# Fitting a minibinder to the rice TFIID subunit 1 bromodomain

A protein surface that mixes hydrocarbon with charge poses a double problem. A binder must cover nonpolar groups closely enough to exclude water, while compensating any charged group that loses its water in the process. The site studied here, on the bromodomain of transcription initiation factor TFIID subunit 1 from Oryza sativa subsp. japonica, is such a surface.

Target sequence: KRHRGGEVELSNILEKIVDHLRTMSCSFLFRKPVTKKEAPDYFDIIERPMDLGTIRDKVRKMEYKNREDFRHDVAQIALNAHTYNLNRHPHIPPLADELLELCDYLLEES

Starting minibinder, 87 residues: QQEEEAEEDLELGLTPLPKAFYDLFEERLAQAEEENGFADDVERYKAAGEIYASQIIDFMRENGFDPEDSDIFDDYIARFKRVMLAQ

Predicted starting complex, target first:
Amino acid sequence: KRHRGGEVELSNILEKIVDHLRTMSCSFLFRKPVTKKEAPDYFDIIERPMDLGTIRDKVRKMEYKNREDFRHDVAQIALNAHTYNLNRHPHIPPLADELLELCDYLLEES
Amino acid sequence: QQEEEAEEDLELGLTPLPKAFYDLFEERLAQAEEENGFADDVERYKAAGEIYASQIIDFMRENGFDPEDSDIFDDYIARFKRVMLAQ
Repeated sequence: KRHRGGEVELSNILEKIVDHLRTMSCSFLFRKPVTKKEAPDYFDIIERPMDLGTIRDKVRKMEYKNREDFRHDVAQIALNAHTYNLNRHPHIPPLADELLELCDYLLEES
Repeated sequence: QQEEEAEEDLELGLTPLPKAFYDLFEERLAQAEEENGFADDVERYKAAGEIYASQIIDFMRENGFDPEDSDIFDDYIARFKRVMLAQ
């Protein structure tokens, strides 16, 4: 099935959104995948890693069928930050929450 | 650690960030805290990120990189989390 104008338009919208999210300082911890060097036990605790670089790649591959699938991946970033940083780095989960709030604002505005 | 970072940069084709870069960053962050104060660690982190990103953009220009190249920017910005989380 050939991609339709609606699917191309959605991907253009989502790419603008993820690029916007990546410019915000609240996003800097989430631009690339967490590595084992940074957090040796991360993959023991987090079942579904996610980051803005991966999301951007998925947008470019047109893997998101709708805005909610995109939001789901951004929400996964926030969930992972809360899950991993329980009793670790208390300022990190609020940064991810701000990222998701901005994501919701941009999706609603689009 | 700084030697490992510089070797990693050169392997990626990046100009290593000099000590003076980090000294300036710390000076600017300390000045911002003195002038504005930070309500909590989250606000301090966001201010630090904005200062660091601005310095990276200036550094990229000075060293012949396109400031709009997001891959190069991402490579440099990745250092920011080490700076802030090592506190």

All structures and binding effects below are computed, so they are plausible estimates rather than measurements. Each mutant is made from, and compared with, the best design so far, called the parent sequence. Replacements are always in the binder, and target residues are labelled as such.

## 1. E4→T + L85→A

E4, in helix 1, forms a salt bridge with target K37, and L85, in helix 4, rests against target H89. In the prediction, this mutant seems to bind about as strongly as the parent sequence, which is retained. T4 loses the bridge and A85 hardly reaches the histidine, suggesting that neither contact is essential.

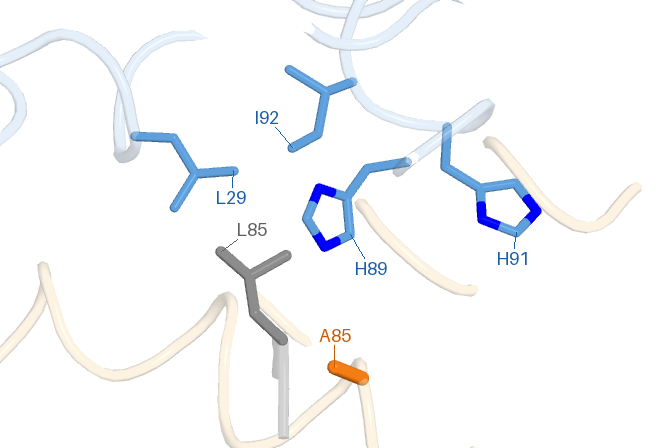
L85→A near target L29, H89, H91 and I92, with the old side chain gray, the new one orange and target residues blue. Each close-up shows one of several predicted models, with close polar atoms joined by dashes; the discussion ignores those that don't recur across predictions.

## 2. G49→N + D75→E

G49, in helix 3, grazes target S25 and F28, while D75, in helix 4, pairs with target K32. Per the model, binding moves downward, and the mutant is discarded. No reliable pose emerges. Asparagine may crowd a space that suits glycine, but the two replacements cannot be separated.

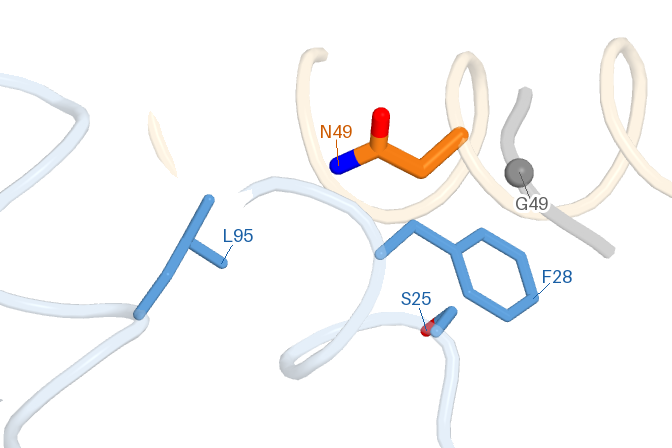
G49→N with target S25, F28 and L95.

## 3. K81→R

K81, in helix 4, lies against target L29 and forms a salt bridge with target E38. This mutant is a keeper, predicted to bind better. Arginine preserves both interactions, adds contact with target V34, and hydrogen-bonds to the backbone of target L29, K32 and P33. Its broad guanidinium group probably suits this loop because it can reach several carbonyl oxygens at once.

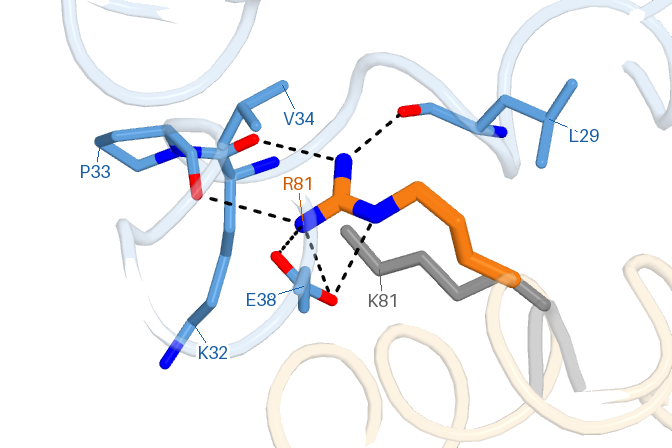
K81→R with target L29, K32, P33, V34 and E38.

## 4. D75→W + L85→M

D75 pairs with target K32, and L85 now touches target H89 and I92. Modelled binding seems about equal to that of the parent sequence, so neither replacement is kept. W75 only brushes the lysine, and M85 retains just the histidine contact. Both positions appear tolerant.

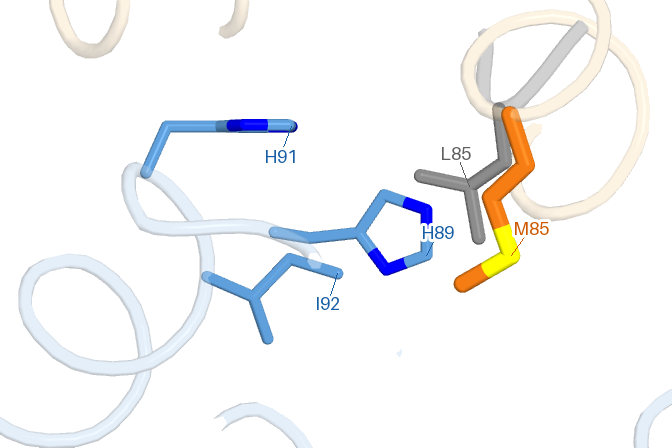
L85→M with target H89, H91 and I92.

## 5. K46→N + D71→Q

K46, in helix 3, lies along target L95 and pairs with target E98, while D71, in helix 4, pairs with target R56. Computed binding moves sharply downward, and the parent sequence stands. The model cannot place this mutant with confidence. Removing two salt bridges and lysine's long hydrocarbon stem could explain the loss, though each replacement's share is unknown.

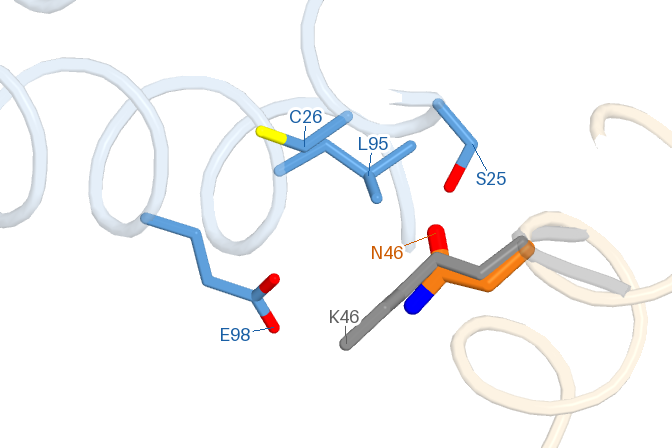
K46→N, laid onto the earlier design's pose, with target S25, C26, L95 and E98.

## 6. D41→E + I77→L

D41, in helix 3, scarcely reaches target H91, and I77, in helix 4, sits against target F28 and R31. The pair is kept, with better predicted binding. The longer E41 settles against the histidine, L77 keeps isoleucine's partners, and binder K46 regains a backbone hydrogen bond with target S25 that was lost in mutant 3. Leucine branches farther from the backbone and generally favors helices, which may improve the fit.

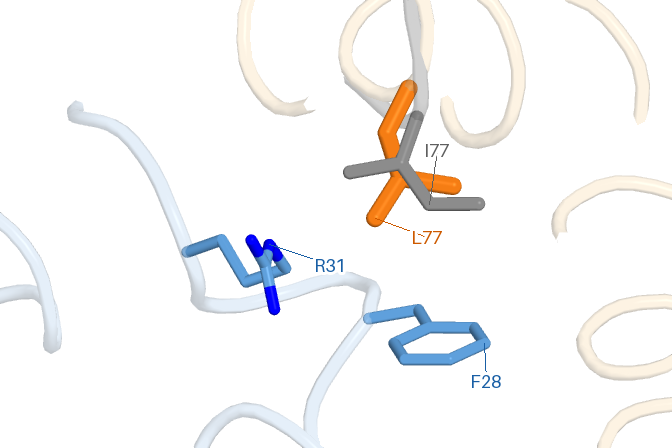
I77→L with target F28 and R31.

## 7. F73→E

F73, in helix 4, leans on target R31. It seems from the prediction that this mutant binds far less strongly than the parent sequence, and it is rejected. No trustworthy pose remains. Although glutamate could in principle pair with arginine, the ring probably provides packing that a small, strongly hydrated group cannot.

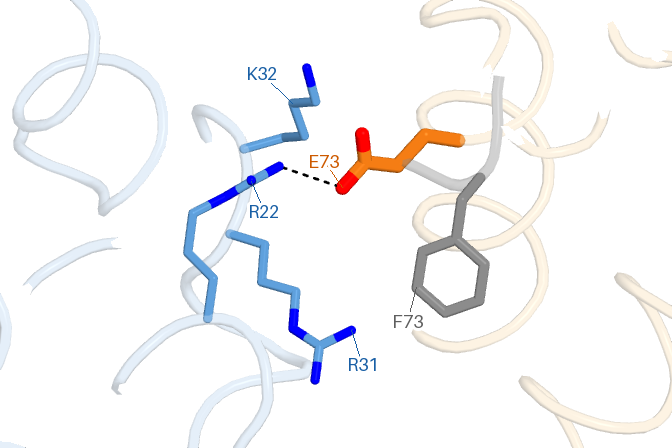
F73→E with target R22, R31 and K32.

## 8. D71→N

In the current parent sequence, D71 has no persistent target contact. Per the model, binding moves neither up nor down, so aspartate stays. Asparagine also finds no partner. This tolerance hints that K46→N was the costlier replacement in mutant 5, although both the background and the substitute at 71 differ.

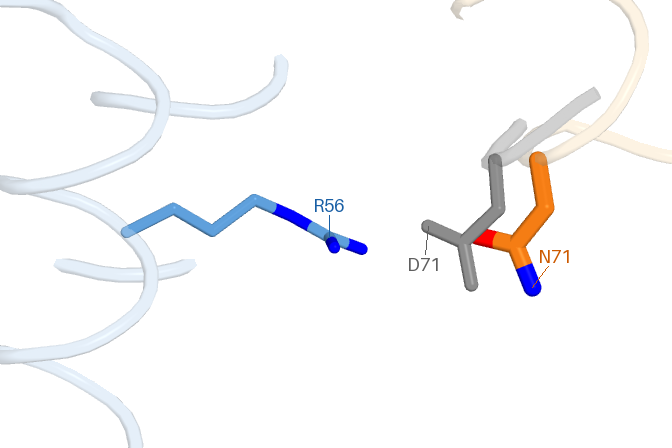
D71→N with target R56.

## 9. E41→S + F80→M

E41 touches target H91, and F80, in helix 4, covers target F28 and L29. This mutant is one to drop, as it is predicted to bind worse. S41 hydrogen-bonds to the histidine, but M80 only skims the hydrophobic pair. Elsewhere, despite some new contacts, binder L77, R82 and L85 lose their respective interactions with target R31, E38 and I92. Losing the rigid ring plausibly loosens helix 4, though serine may contribute.

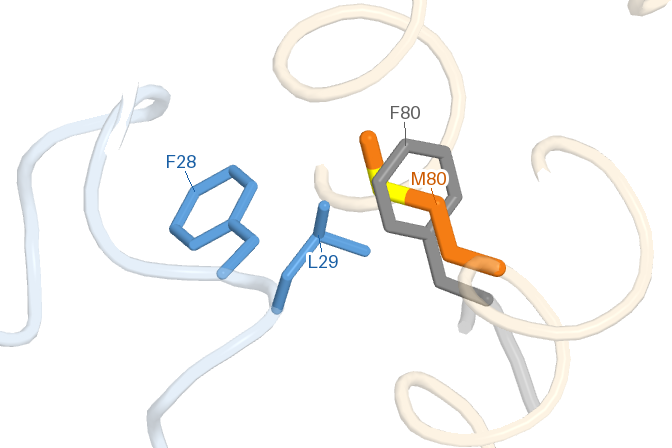
F80→M with target F28 and L29.

## 10. E4→Q + F73→L

E4 pairs with target K37, and F73 rests on target R31. The modelled mutant seems to bind less strongly than the parent sequence and is set aside. Neither new residue holds a contact, and binder L77 slips off target F28. Since mutant 1 lost the same salt bridge without evident cost, the missing ring is the likelier cause.

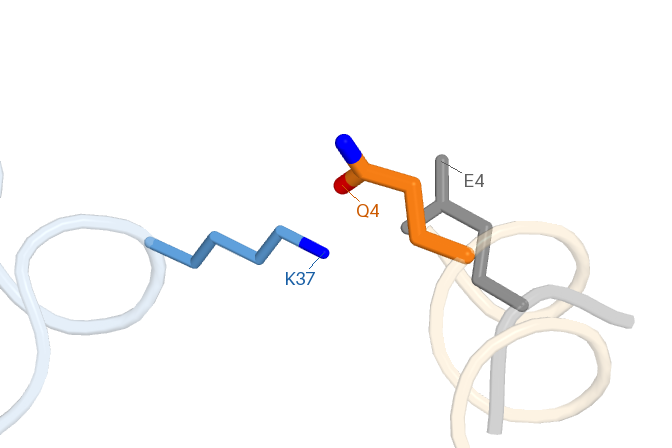
E4→Q with target K37.

## 11. V42→I + D74→W

V42, in helix 3, nestles among target H91, P94 and L95, while D74, in helix 4, bridges target R22 and R31. Predicted binding falls steeply, and both replacements are rejected. With no dependable pose, the cause is uncertain: tryptophan cannot balance the arginines' charge, and isoleucine may overfill valine's space.

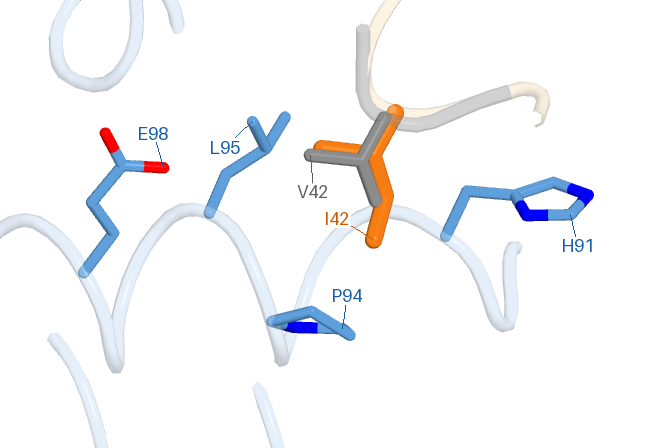
V42→I with target H91, P94, L95 and E98.

## 12. E41→D

E41 lies against target H91, and this replacement restores the starting residue. The prediction is no gain, no loss, so glutamate remains. The shorter aspartate nearly loses the contact. Because undoing this half of mutant 6 changes little, I77→L probably supplied most of that gain.

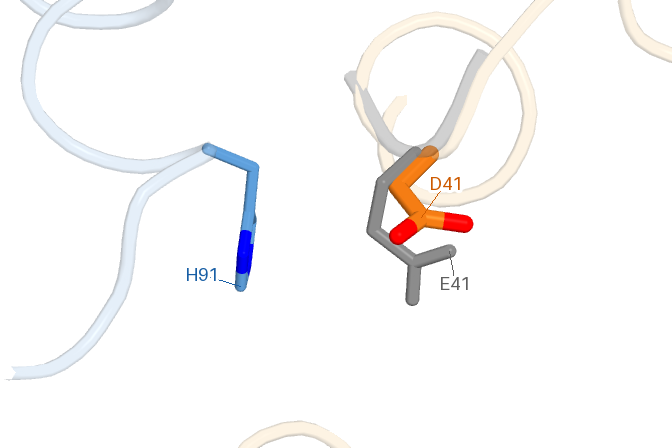
E41→D with target H91.

## 13. Y45→I + S70→D

Y45, in helix 3, contacts target L29, H91 and L95, while S70, in helix 4, just brushes target R56. In the model, this mutant seems to bind more strongly, and it becomes the parent sequence. I45 touches only target L95, but D70 forms salt bridges with target R22 and R56. The added charge pairing is an attractive explanation, although neither replacement is tested alone.

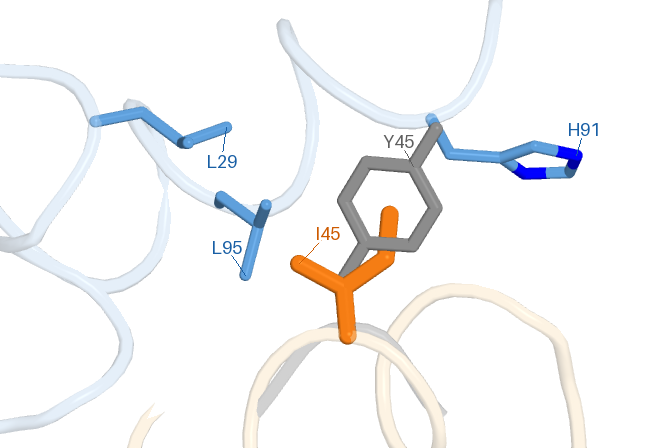
Y45→I with target L29, H91 and L95.

## 14. Q87→M

Q87, at the binder's C-terminus, has no lasting target contact. Computed binding stays level, and the parent sequence is unchanged. Methionine makes only glancing contact with target H89, probably burying too little surface to matter.

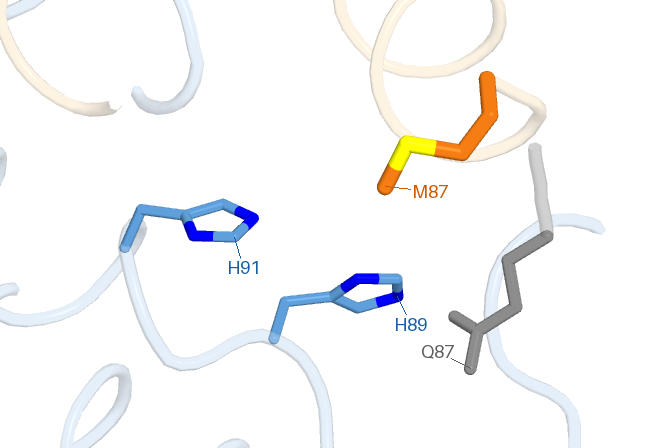
Q87→M, with the old binder laid onto the new pose, near target H89 and H91.

## 15. A39→P + R81→H

A39 sits in a loop without a target partner, while R81 engages the target loop's backbone and target L29, V34 and E38. This mutant is dropped, with far worse predicted binding. P39 also lacks a partner. H81 touches target L29 and E38 but loses the hydrogen bonds and salt bridge. Histidine is probably too short and too weakly charged, though proline could also strain the binder.

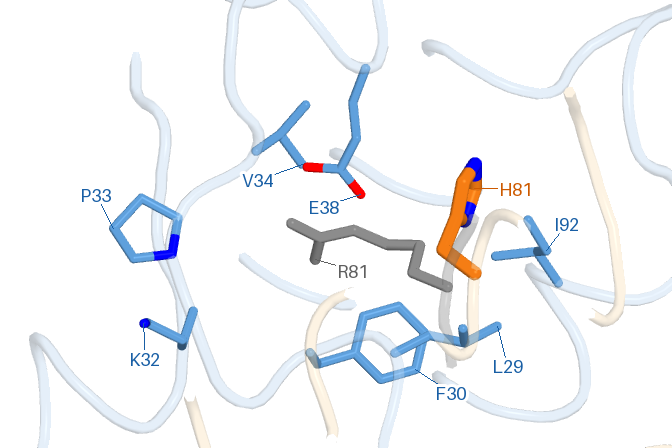
R81→H with target L29, F30, K32, P33, V34, E38 and I92.

## 16. A6→E + D75→H

A6, in helix 1, has no regular target contact, and D75 pairs with target K32. It seems from the model that this mutant binds more strongly than the parent sequence, and both replacements are kept. Neither new residue holds on to the target, and binder E50 loses contact with target S25. The contacts do not explain this gain.

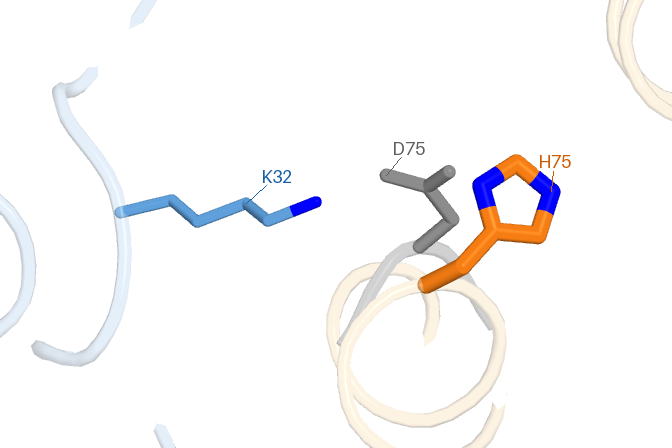
D75→H with target K32.

## What the target wants

The best design is mutant 16, which carries A6→E + D41→E + Y45→I + S70→D + D75→H + I77→L + K81→R. It is predicted to bind far better than the start, with a confidently modelled interface.

Final sequence: QQEEEEEEDLELGLTPLPKAFYDLFEERLAQAEEENGFADEVERIKAAGEIYASQIIDFMRENGFDPEDDDIFDHYLARFRRVMLAQ

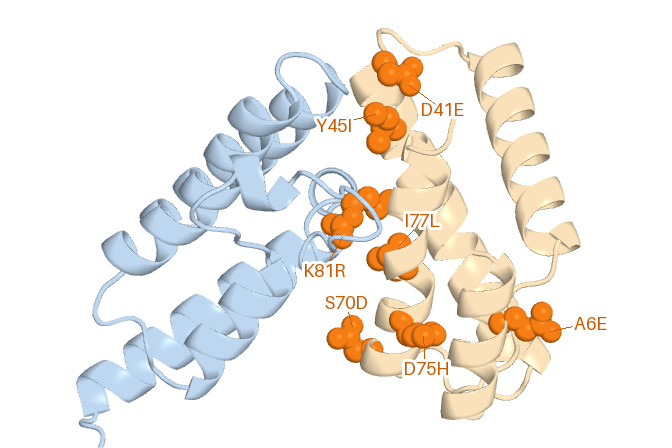
The final complex, with the target pale blue, the binder pale orange and side chains that differ from the start as orange spheres.

The predictions favor a nonpolar face on binder helices 3 and 4, bordered by matched charges. The clearest preferences are arginine at 81, for the target loop's backbone and target E38, and phenylalanine at 73, against target R31. Leucine at 77 and probably phenylalanine at 80 suit the patch around target F28 and L29.

Evidence from paired replacements is less direct. It favors aspartates at 70 and 74 facing target R22, R31 and R56, lysine at 46 reaching target E98, and compact aliphatic residues at 42 and 45 beside target L95. Binder positions 4, 41, 71, 75, 85 and 87 appear more forgiving, so a modelled salt bridge is not always worth preserving.

The predictions argue against removing the rings at 73 and 80, shortening the basic side chains at 46 and 81, trading the acid at 74 for bulk and, more tentatively, enlarging glycine 49.